The target is a DUF6916 domain-containing protein from Methylobacter.

Target sequence: MNLSLEQASPLVGTNFTIHTQAGLIDLQLIDVAELPRRNIPEQFRTPLSLVFTGPPDILLLQDIYLVEHAELGQHQWLMGPILSINPGVNDNKLYYEIMFA

Starting nanobody, numbered sequentially along the chain: QVQLQESGGGLVQAGGSLRLSCAASGNNYRFWYMGWYRQAPGKERELVAGILIDGQSDYADSVKGRFTISRDNAKNTVYLQMNSLKPEDTAVYYCAVKAVRPDDGVRLYEYWGQGTQVTVSS

Predicted starting complex, target first:
Amino acid sequence: MNLSLEQASPLVGTNFTIHTQAGLIDLQLIDVAELPRRNIPEQFRTPLSLVFTGPPDILLLQDIYLVEHAELGQHQWLMGPILSINPGVNDNKLYYEIMFA
Amino acid sequence: QVQLQESGGGLVQAGGSLRLSCAASGNNYRFWYMGWYRQAPGKERELVAGILIDGQSDYADSVKGRFTISRDNAKNTVYLQMNSLKPEDTAVYYCAVKAVRPDDGVRLYEYWGQGTQVTVSS
Repeated sequence: MNLSLEQASPLVGTNFTIHTQAGLIDLQLIDVAELPRRNIPEQFRTPLSLVFTGPPDILLLQDIYLVEHAELGQHQWLMGPILSINPGVNDNKLYYEIMFA
Repeated sequence: QVQLQESGGGLVQAGGSLRLSCAASGNNYRFWYMGWYRQAPGKERELVAGILIDGQSDYADSVKGRFTISRDNAKNTVYLQMNSLKPEDTAVYYCAVKAVRPDDGVRLYEYWGQGTQVTVSS
């Protein structure tokens, strides 16, 4: 699926279910943004970043996961953990990114 | 059992430098995340800098350009190079790690050091 900003932006705040060998893990979509092209050739899309939060005691290492959402169905997407530091925000969550490039 | 050994704190004049170290030990652990946190008297603990096993790092805005986090994966040791220190940097600095055990599925474990005092005099 070639997900667009317009398709993903309304889904901020909703849960995506990640199928893992340890069971089903829900992640919450918290941000959708297009990233700068930075001289990429025109035949490549503008990168789209989806950022998720998840439980602080579960780590999903970078891999291709079966990702499920009520509005999008099931897709196999590359997802990995990212470092997120927000001054003044004291949360106990892990962060993940799916990027469409 | 994970143990964290912090070192490198102390008293320094404003404008000076200190280098903190934290060595993590424990059999059958992979230390995915290592970070430095600080707590000044009367304030909540705040994140200073963090670094992932692959070298991704980030900083609180208040320390960007002055502090550098790094790690040595062979020694499971994280460092914080603190330059251009200000009185506002005075705090107890804590090392924290987030680790996985290869045989324990996706479970992530968190461990904290005892803290080391950094005092910056004006």

All structures here are computed rather than measured, as is every verdict on whether a substitution helps, harms or preserves binding.

The first mutant combines G50T, I51F and L52I in the nanobody's CDR2 and ranks far lower than the starting design. Leu52 originally rests against the target's Ile82 and Leu83, Gly50 grazes Leu83, and Ile51 makes no lasting contact. The mutant has no reliable binding pose. Added bulk at positions 50 and 51 may crowd the region, but the three effects cannot be separated.

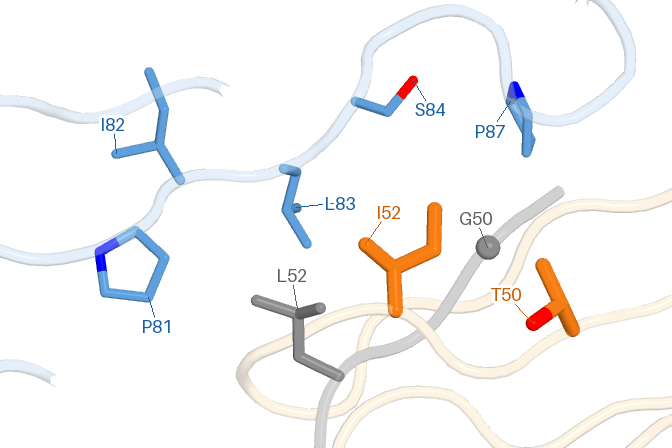
L52I and G50T near target Ile82 and Leu83, with old side chains gray, new ones orange and target residues blue. Only one of the repeated predictions is pictured each time, with dashes for its possible hydrogen bonds; the discussion ignores those that don't recur across predictions.

With R107M and L108F in CDR3, predicted binding is greatly reduced, and the model cannot place the nanobody confidently. Arg107 only brushes the target's Asp57, whereas Leu108 forms a backbone hydrogen bond with it and lies against Asp57, Leu59 and Leu94. A rigid aromatic ring may not fit that space.

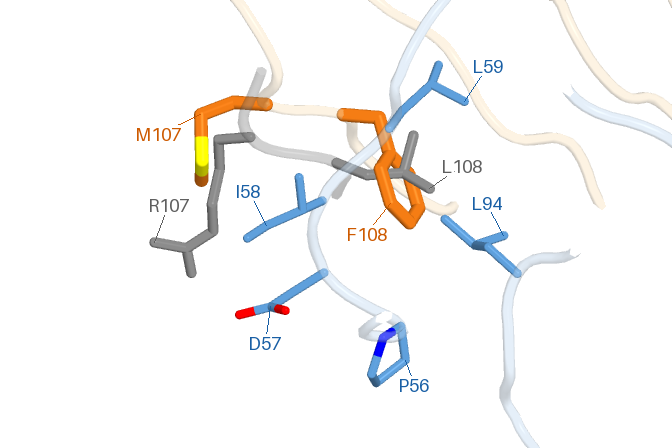
L108F and R107M near target Asp57, Leu59 and Leu94.

The combination of L52I, S57T and R107K comes out ahead in the prediction and becomes the running best. Ile52 keeps the target's Leu83 but loses Ile82, while Thr57 and Lys107 remain peripheral. The nanobody's unchanged Gln56 now leans on Leu83, which may explain the gain. Evidently L52I can be tolerated, casting suspicion on its partners in the first mutant.

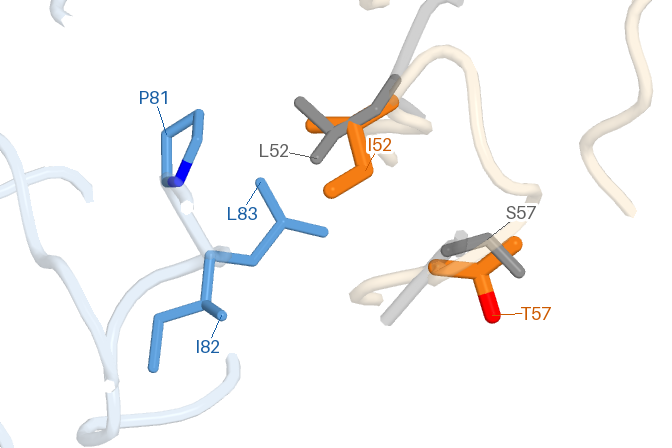
L52I and S57T near target Pro81, Ile82 and Leu83.

Adding D54N, R101P and V106P is predicted to impair binding severely. Pro106 retains valine's contacts with the target's Ala22 and Ile58 and its backbone hydrogen bond with Leu59, but loses Leu60. Asn54 just reaches the target's Pro81, and position 101 stays off the interface. These modest shifts hardly account for the drop.

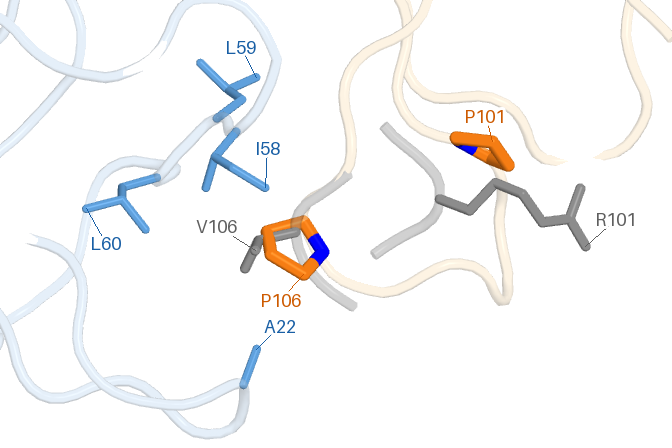
V106P and R101P with target Ala22, Ile58, Leu59 and Leu60.

The Q56G and K107S mutant is a much poorer predicted binder. Gln56 both lies against the target's Leu83 and hydrogen-bonds to its backbone, and glycine has no side chain for either job. Ser107, like lysine, only skims the target's Asp57, so the lost glutamine is the likelier cause.

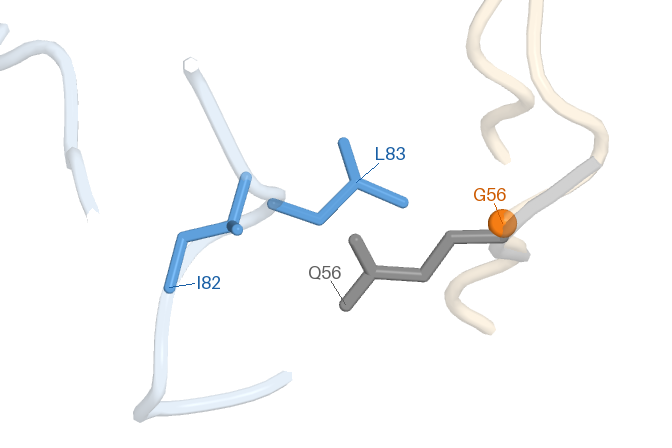
Q56G beside target Ile82 and Leu83.

With only D54N and V106P, predicted binding is essentially unchanged, and the running best stands. Pro106 again gives up the target's Leu60 while keeping its other contacts, and Asn54 has no steady partner. The comparison implicates R101P in the earlier drop. Since position 101 makes no stable target contact, proline there probably distorts CDR3.

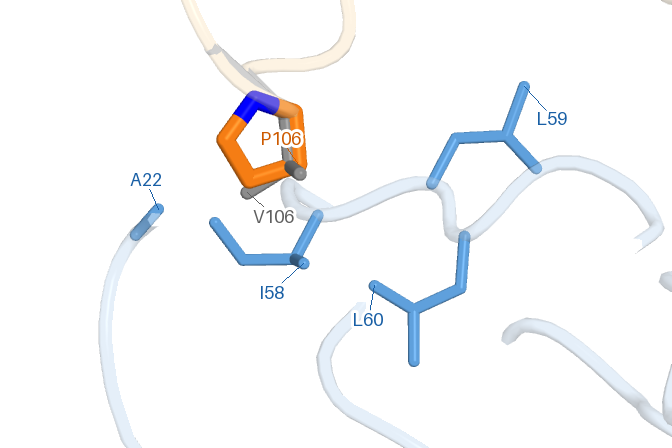
V106P beside target Ala22, Ile58, Leu59 and Leu60.

The D103G and D104V mutant ranks about level with the running best and is not retained. Neither CDR3 aspartate engages the target consistently; afterwards Gly103 grazes the target's Gln21 and Val104 remains free. The two negative charges appear dispensable.

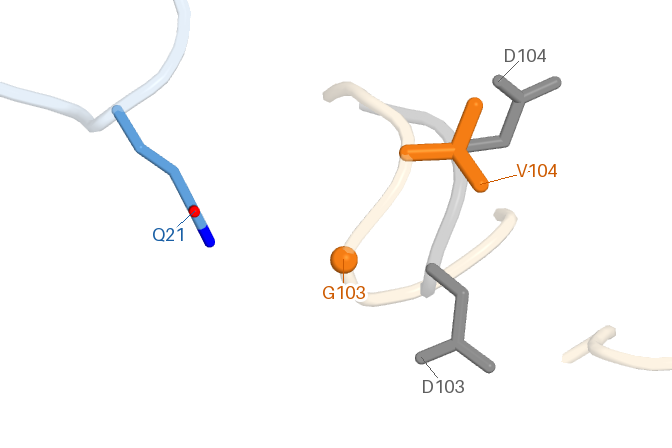
D103G and D104V near target Gln21.

Together, Q56I and V100Y come out behind in the prediction. Ile56 cannot make glutamine's side-chain hydrogen bond and scarcely reaches the target's Leu83. In CDR3, Tyr100 meets the same target leucines as valine, Leu59 and Leu61, so its bulk brings no new partner. Either substitution could contribute.

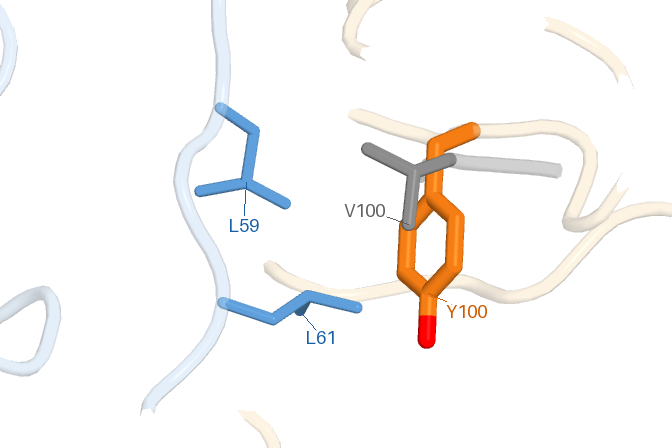
V100Y against target Leu59 and Leu61.

For D58M, Y59R and L108F, predicted binding falls sharply, and no dependable pose emerges. The nanobody's Asp58 ordinarily touches the target's Pro87 and hydrogen-bonds to the Gly88 backbone, which methionine's side chain is poorly suited to do; its Tyr59 lies at the edge of the same loop. Phe108 has now appeared twice without a settled pose, though never alone.

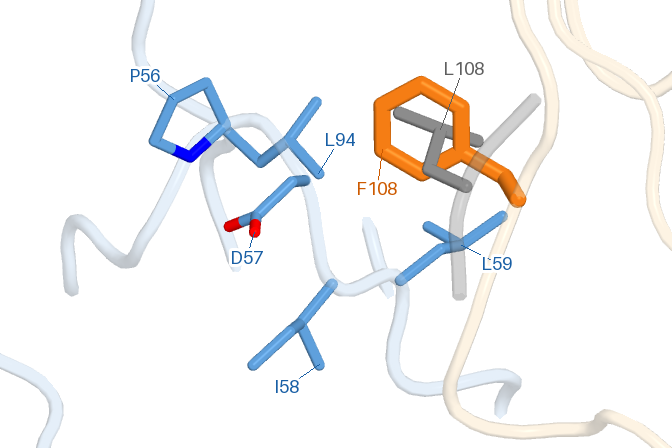
L108F near target Asp57, Ile58, Leu59 and Leu94.

A mutant carrying N28D, G105V and V106P leaves predicted binding about the same and is set aside. Position 28, in CDR1, stays clear of the target, Val105 gains a glancing contact with the target's Ala22, and Pro106 behaves as before. Proline seems a passable nonpolar replacement for valine here.

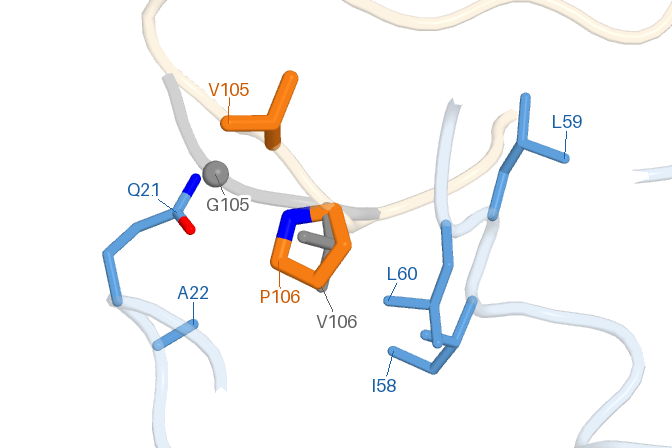
V106P and G105V near target Gln21, Ala22, Ile58 and Leu60.

Pairing D54N with D104V is predicted to improve binding, and this mutant becomes the running best. Neither position contacts the target steadily, before or after, although the nanobody's Trp32 gains the target's Ile82. Removing two negative charges may help against an acidic target. Each substitution has also appeared in a neutral mutant, however, and the contacts offer no firm explanation.

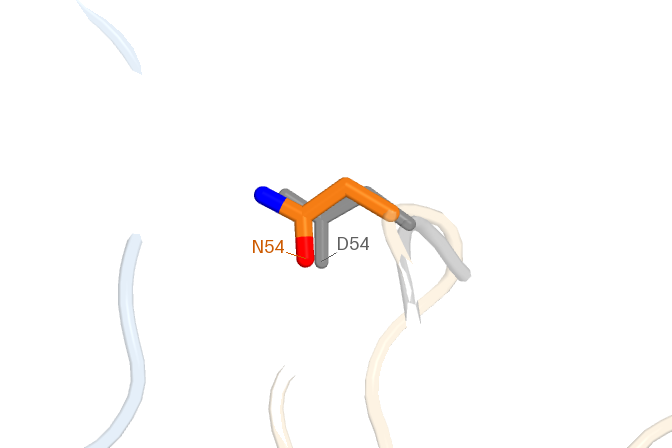
D54N, with no target residue close enough to be drawn.

The G105N and L108I mutant ranks lower. Ile108 preserves the backbone hydrogen bond with the target's Asp57 and the contacts with Leu59 and Leu94, but loses Ile58. Asn105 drops glycine's faint contact with the target's Gln21, while the nanobody's Trp32 picks up Leu61. Leucine's shape may matter at position 108, since an equally hydrophobic isomer reaches less of the site.

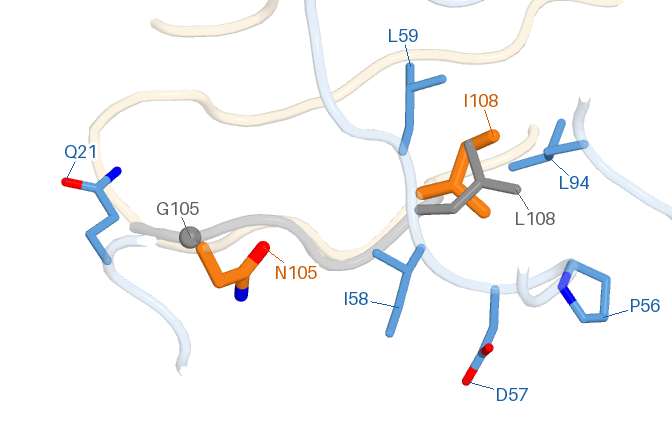
L108I and G105N with target Gln21, Asp57, Ile58, Leu59 and Leu94.

With Y59R and G105M, the nanobody comes out far behind in the prediction. Position 59 has no persistent contact as either tyrosine or arginine, and Met105 loses only a light touch on the target's Gln21. So small a change leaves the result unexplained; an effect on the nanobody's own conformation is possible.

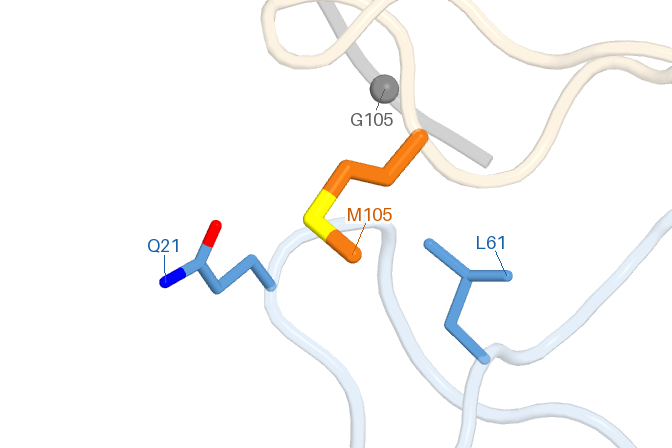
G105M near target Gln21 and Leu61.

Introducing D58E, G105S and V106T gives a poorer predicted binder. Thr106 keeps the backbone hydrogen bond with the target's Leu59 but loses Ala22, Ile58 and Leu60, plausibly because a hydroxyl suits this nonpolar patch less than valine's methyl. Glu58 trades the target's Pro87 and Gly88 for Leu83. The nanobody's Ser105 loses Gln21, and its Trp32 loses Ile82.

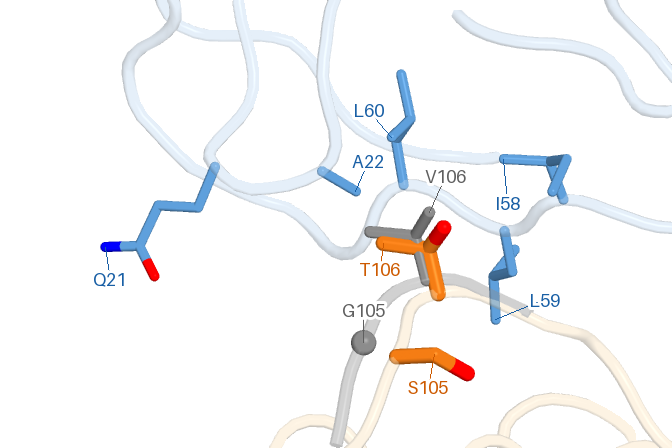
V106T and G105S near target Gln21, Ala22, Ile58 and Leu60.

The G50N and V100F pair is predicted to impair binding greatly. Asn50 presses more closely on the target's Leu83, and Phe100 keeps Leu59 and Leu61. Elsewhere, the nanobody's Arg30, Trp32 and Val106 lose the target's Leu61, Ile82 and Leu60, respectively. The larger side chains may wedge the surfaces apart, a cost that a new salt bridge from Lys107 to the target's Asp57 does not offset.

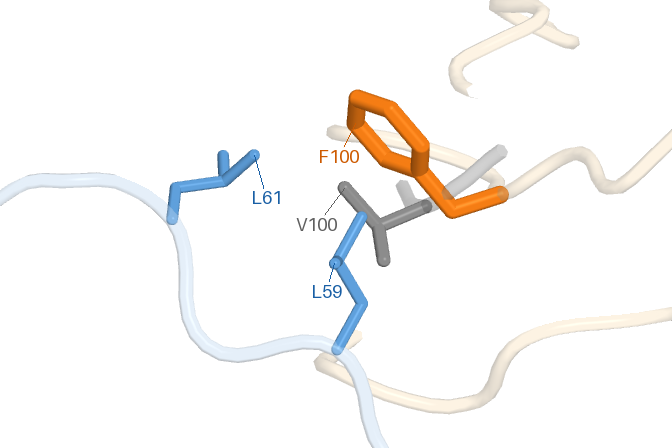
V100F against target Leu59 and Leu61.

The V100L and V106S mutant ranks much lower. Leu100 holds the target's Leu61 but loses Leu59, and Ser106 retains only its backbone hydrogen bond. The nanobody's Trp32 loses Ile82 as well. Lys107 again forms its salt bridge, but nonpolar contact seems to count for more.

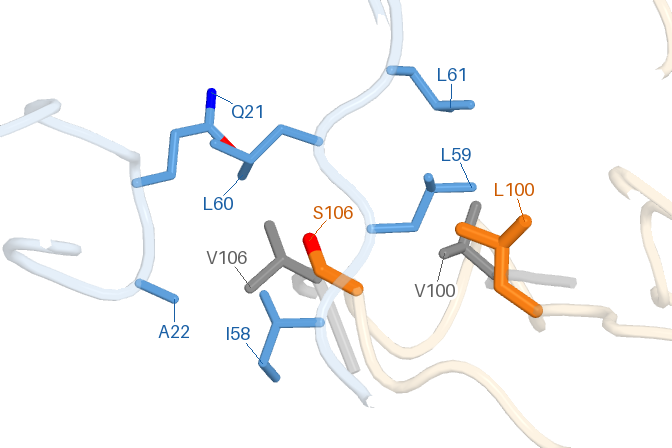
V106S and V100L near target Ala22, Ile58, Leu59, Leu60 and Leu61.

With D58E and V106I, predicted binding is improved, giving a new running best. Ile106 keeps all of valine's interactions and extends to the target's Gln21 and Ile25. Glu58 again moves from the target's Pro87 and Gly88 to Leu83, and the nanobody's Trp32 lets go of Ile82. Because D58E also occurs in a lower-ranked mutant, fuller packing by isoleucine is the more plausible source of the gain.

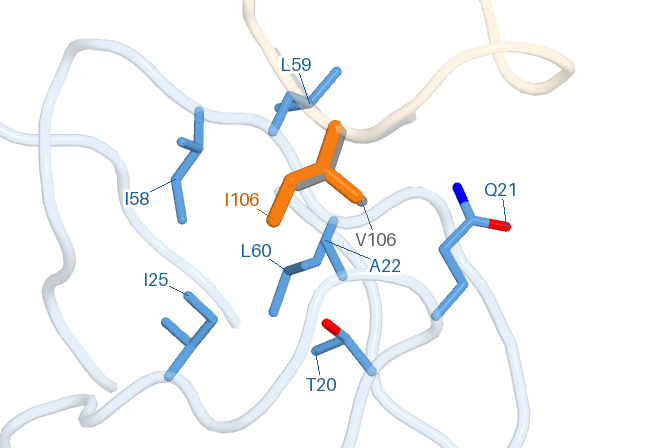
V106I among target Gln21, Ala22, Ile25, Ile58 and Leu60.

Making G50L and I106L greatly reduces predicted binding and leaves the pose uncertain. Leucine branches farther from the backbone than isoleucine and may fit the target's Ala22, Ile25 and Ile58 less well. Yet every mutant that enlarges the nanobody's Gly50, beside the target's Leu83, fares badly, so G50L could be responsible.

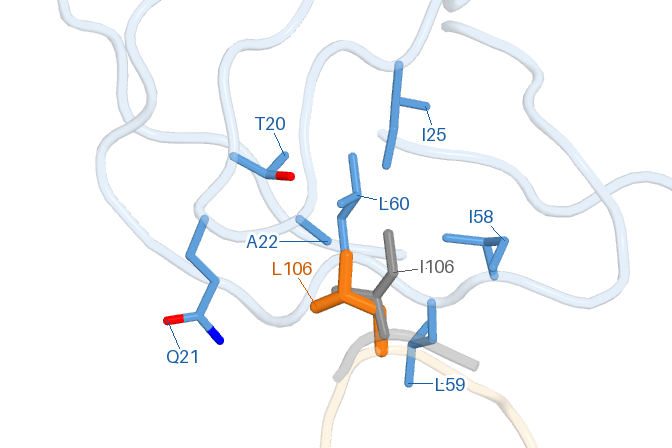
I106L among target Gln21, Ala22, Ile25, Ile58 and Leu60.

The best design overall carries L52I, D54N, S57T, D58E, D104V, V106I and R107K. It ranks far above the start and has a confidently predicted interface.

Final sequence: QVQLQESGGGLVQAGGSLRLSCAASGNNYRFWYMGWYRQAPGKERELVAGIIINGQTEYADSVKGRFTISRDNAKNTVYLQMNSLKPEDTAVYYCAVKAVRPDVGIKLYEYWGQGTQVTVSS

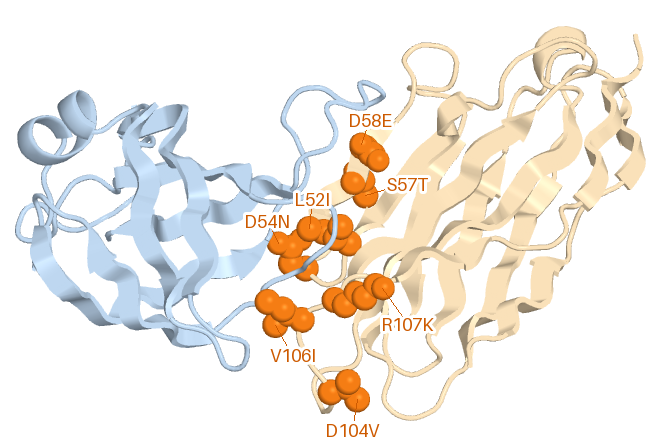
The final complex, with the target pale blue, the nanobody pale orange and the substituted side chains as orange spheres.

The predictions favor close-fitting nonpolar side chains supported by hydrogen bonds to the target's backbone. In CDR3, Ile106 fills the patch around the target's Ala22, Ile25, Ile58 and Leu60, Leu108 reaches Leu59 and Leu94, and compact Val100 covers Leu59 and Leu61. Positions 106 and 108 also make backbone hydrogen bonds with the target's Leu59 and Asp57. In CDR1, Trp32 spans the target's Leu59, Pro81 and Leu94, though it was never varied. The nanobody's Tyr33, Ile52, Gln56 and Glu58 surround the target's Leu83, with glutamine supplying a hydrogen bond to its backbone.

The predictions also favor keeping the nanobody's Gly50, Gln56 and Tyr59, and neutral residues at positions 54 and 104 together. They disfavor larger side chains at 100, proline at 101, small polar residues at 106, and phenylalanine or isoleucine at 108. Most of these preferences are inferred from substitutions made in combination.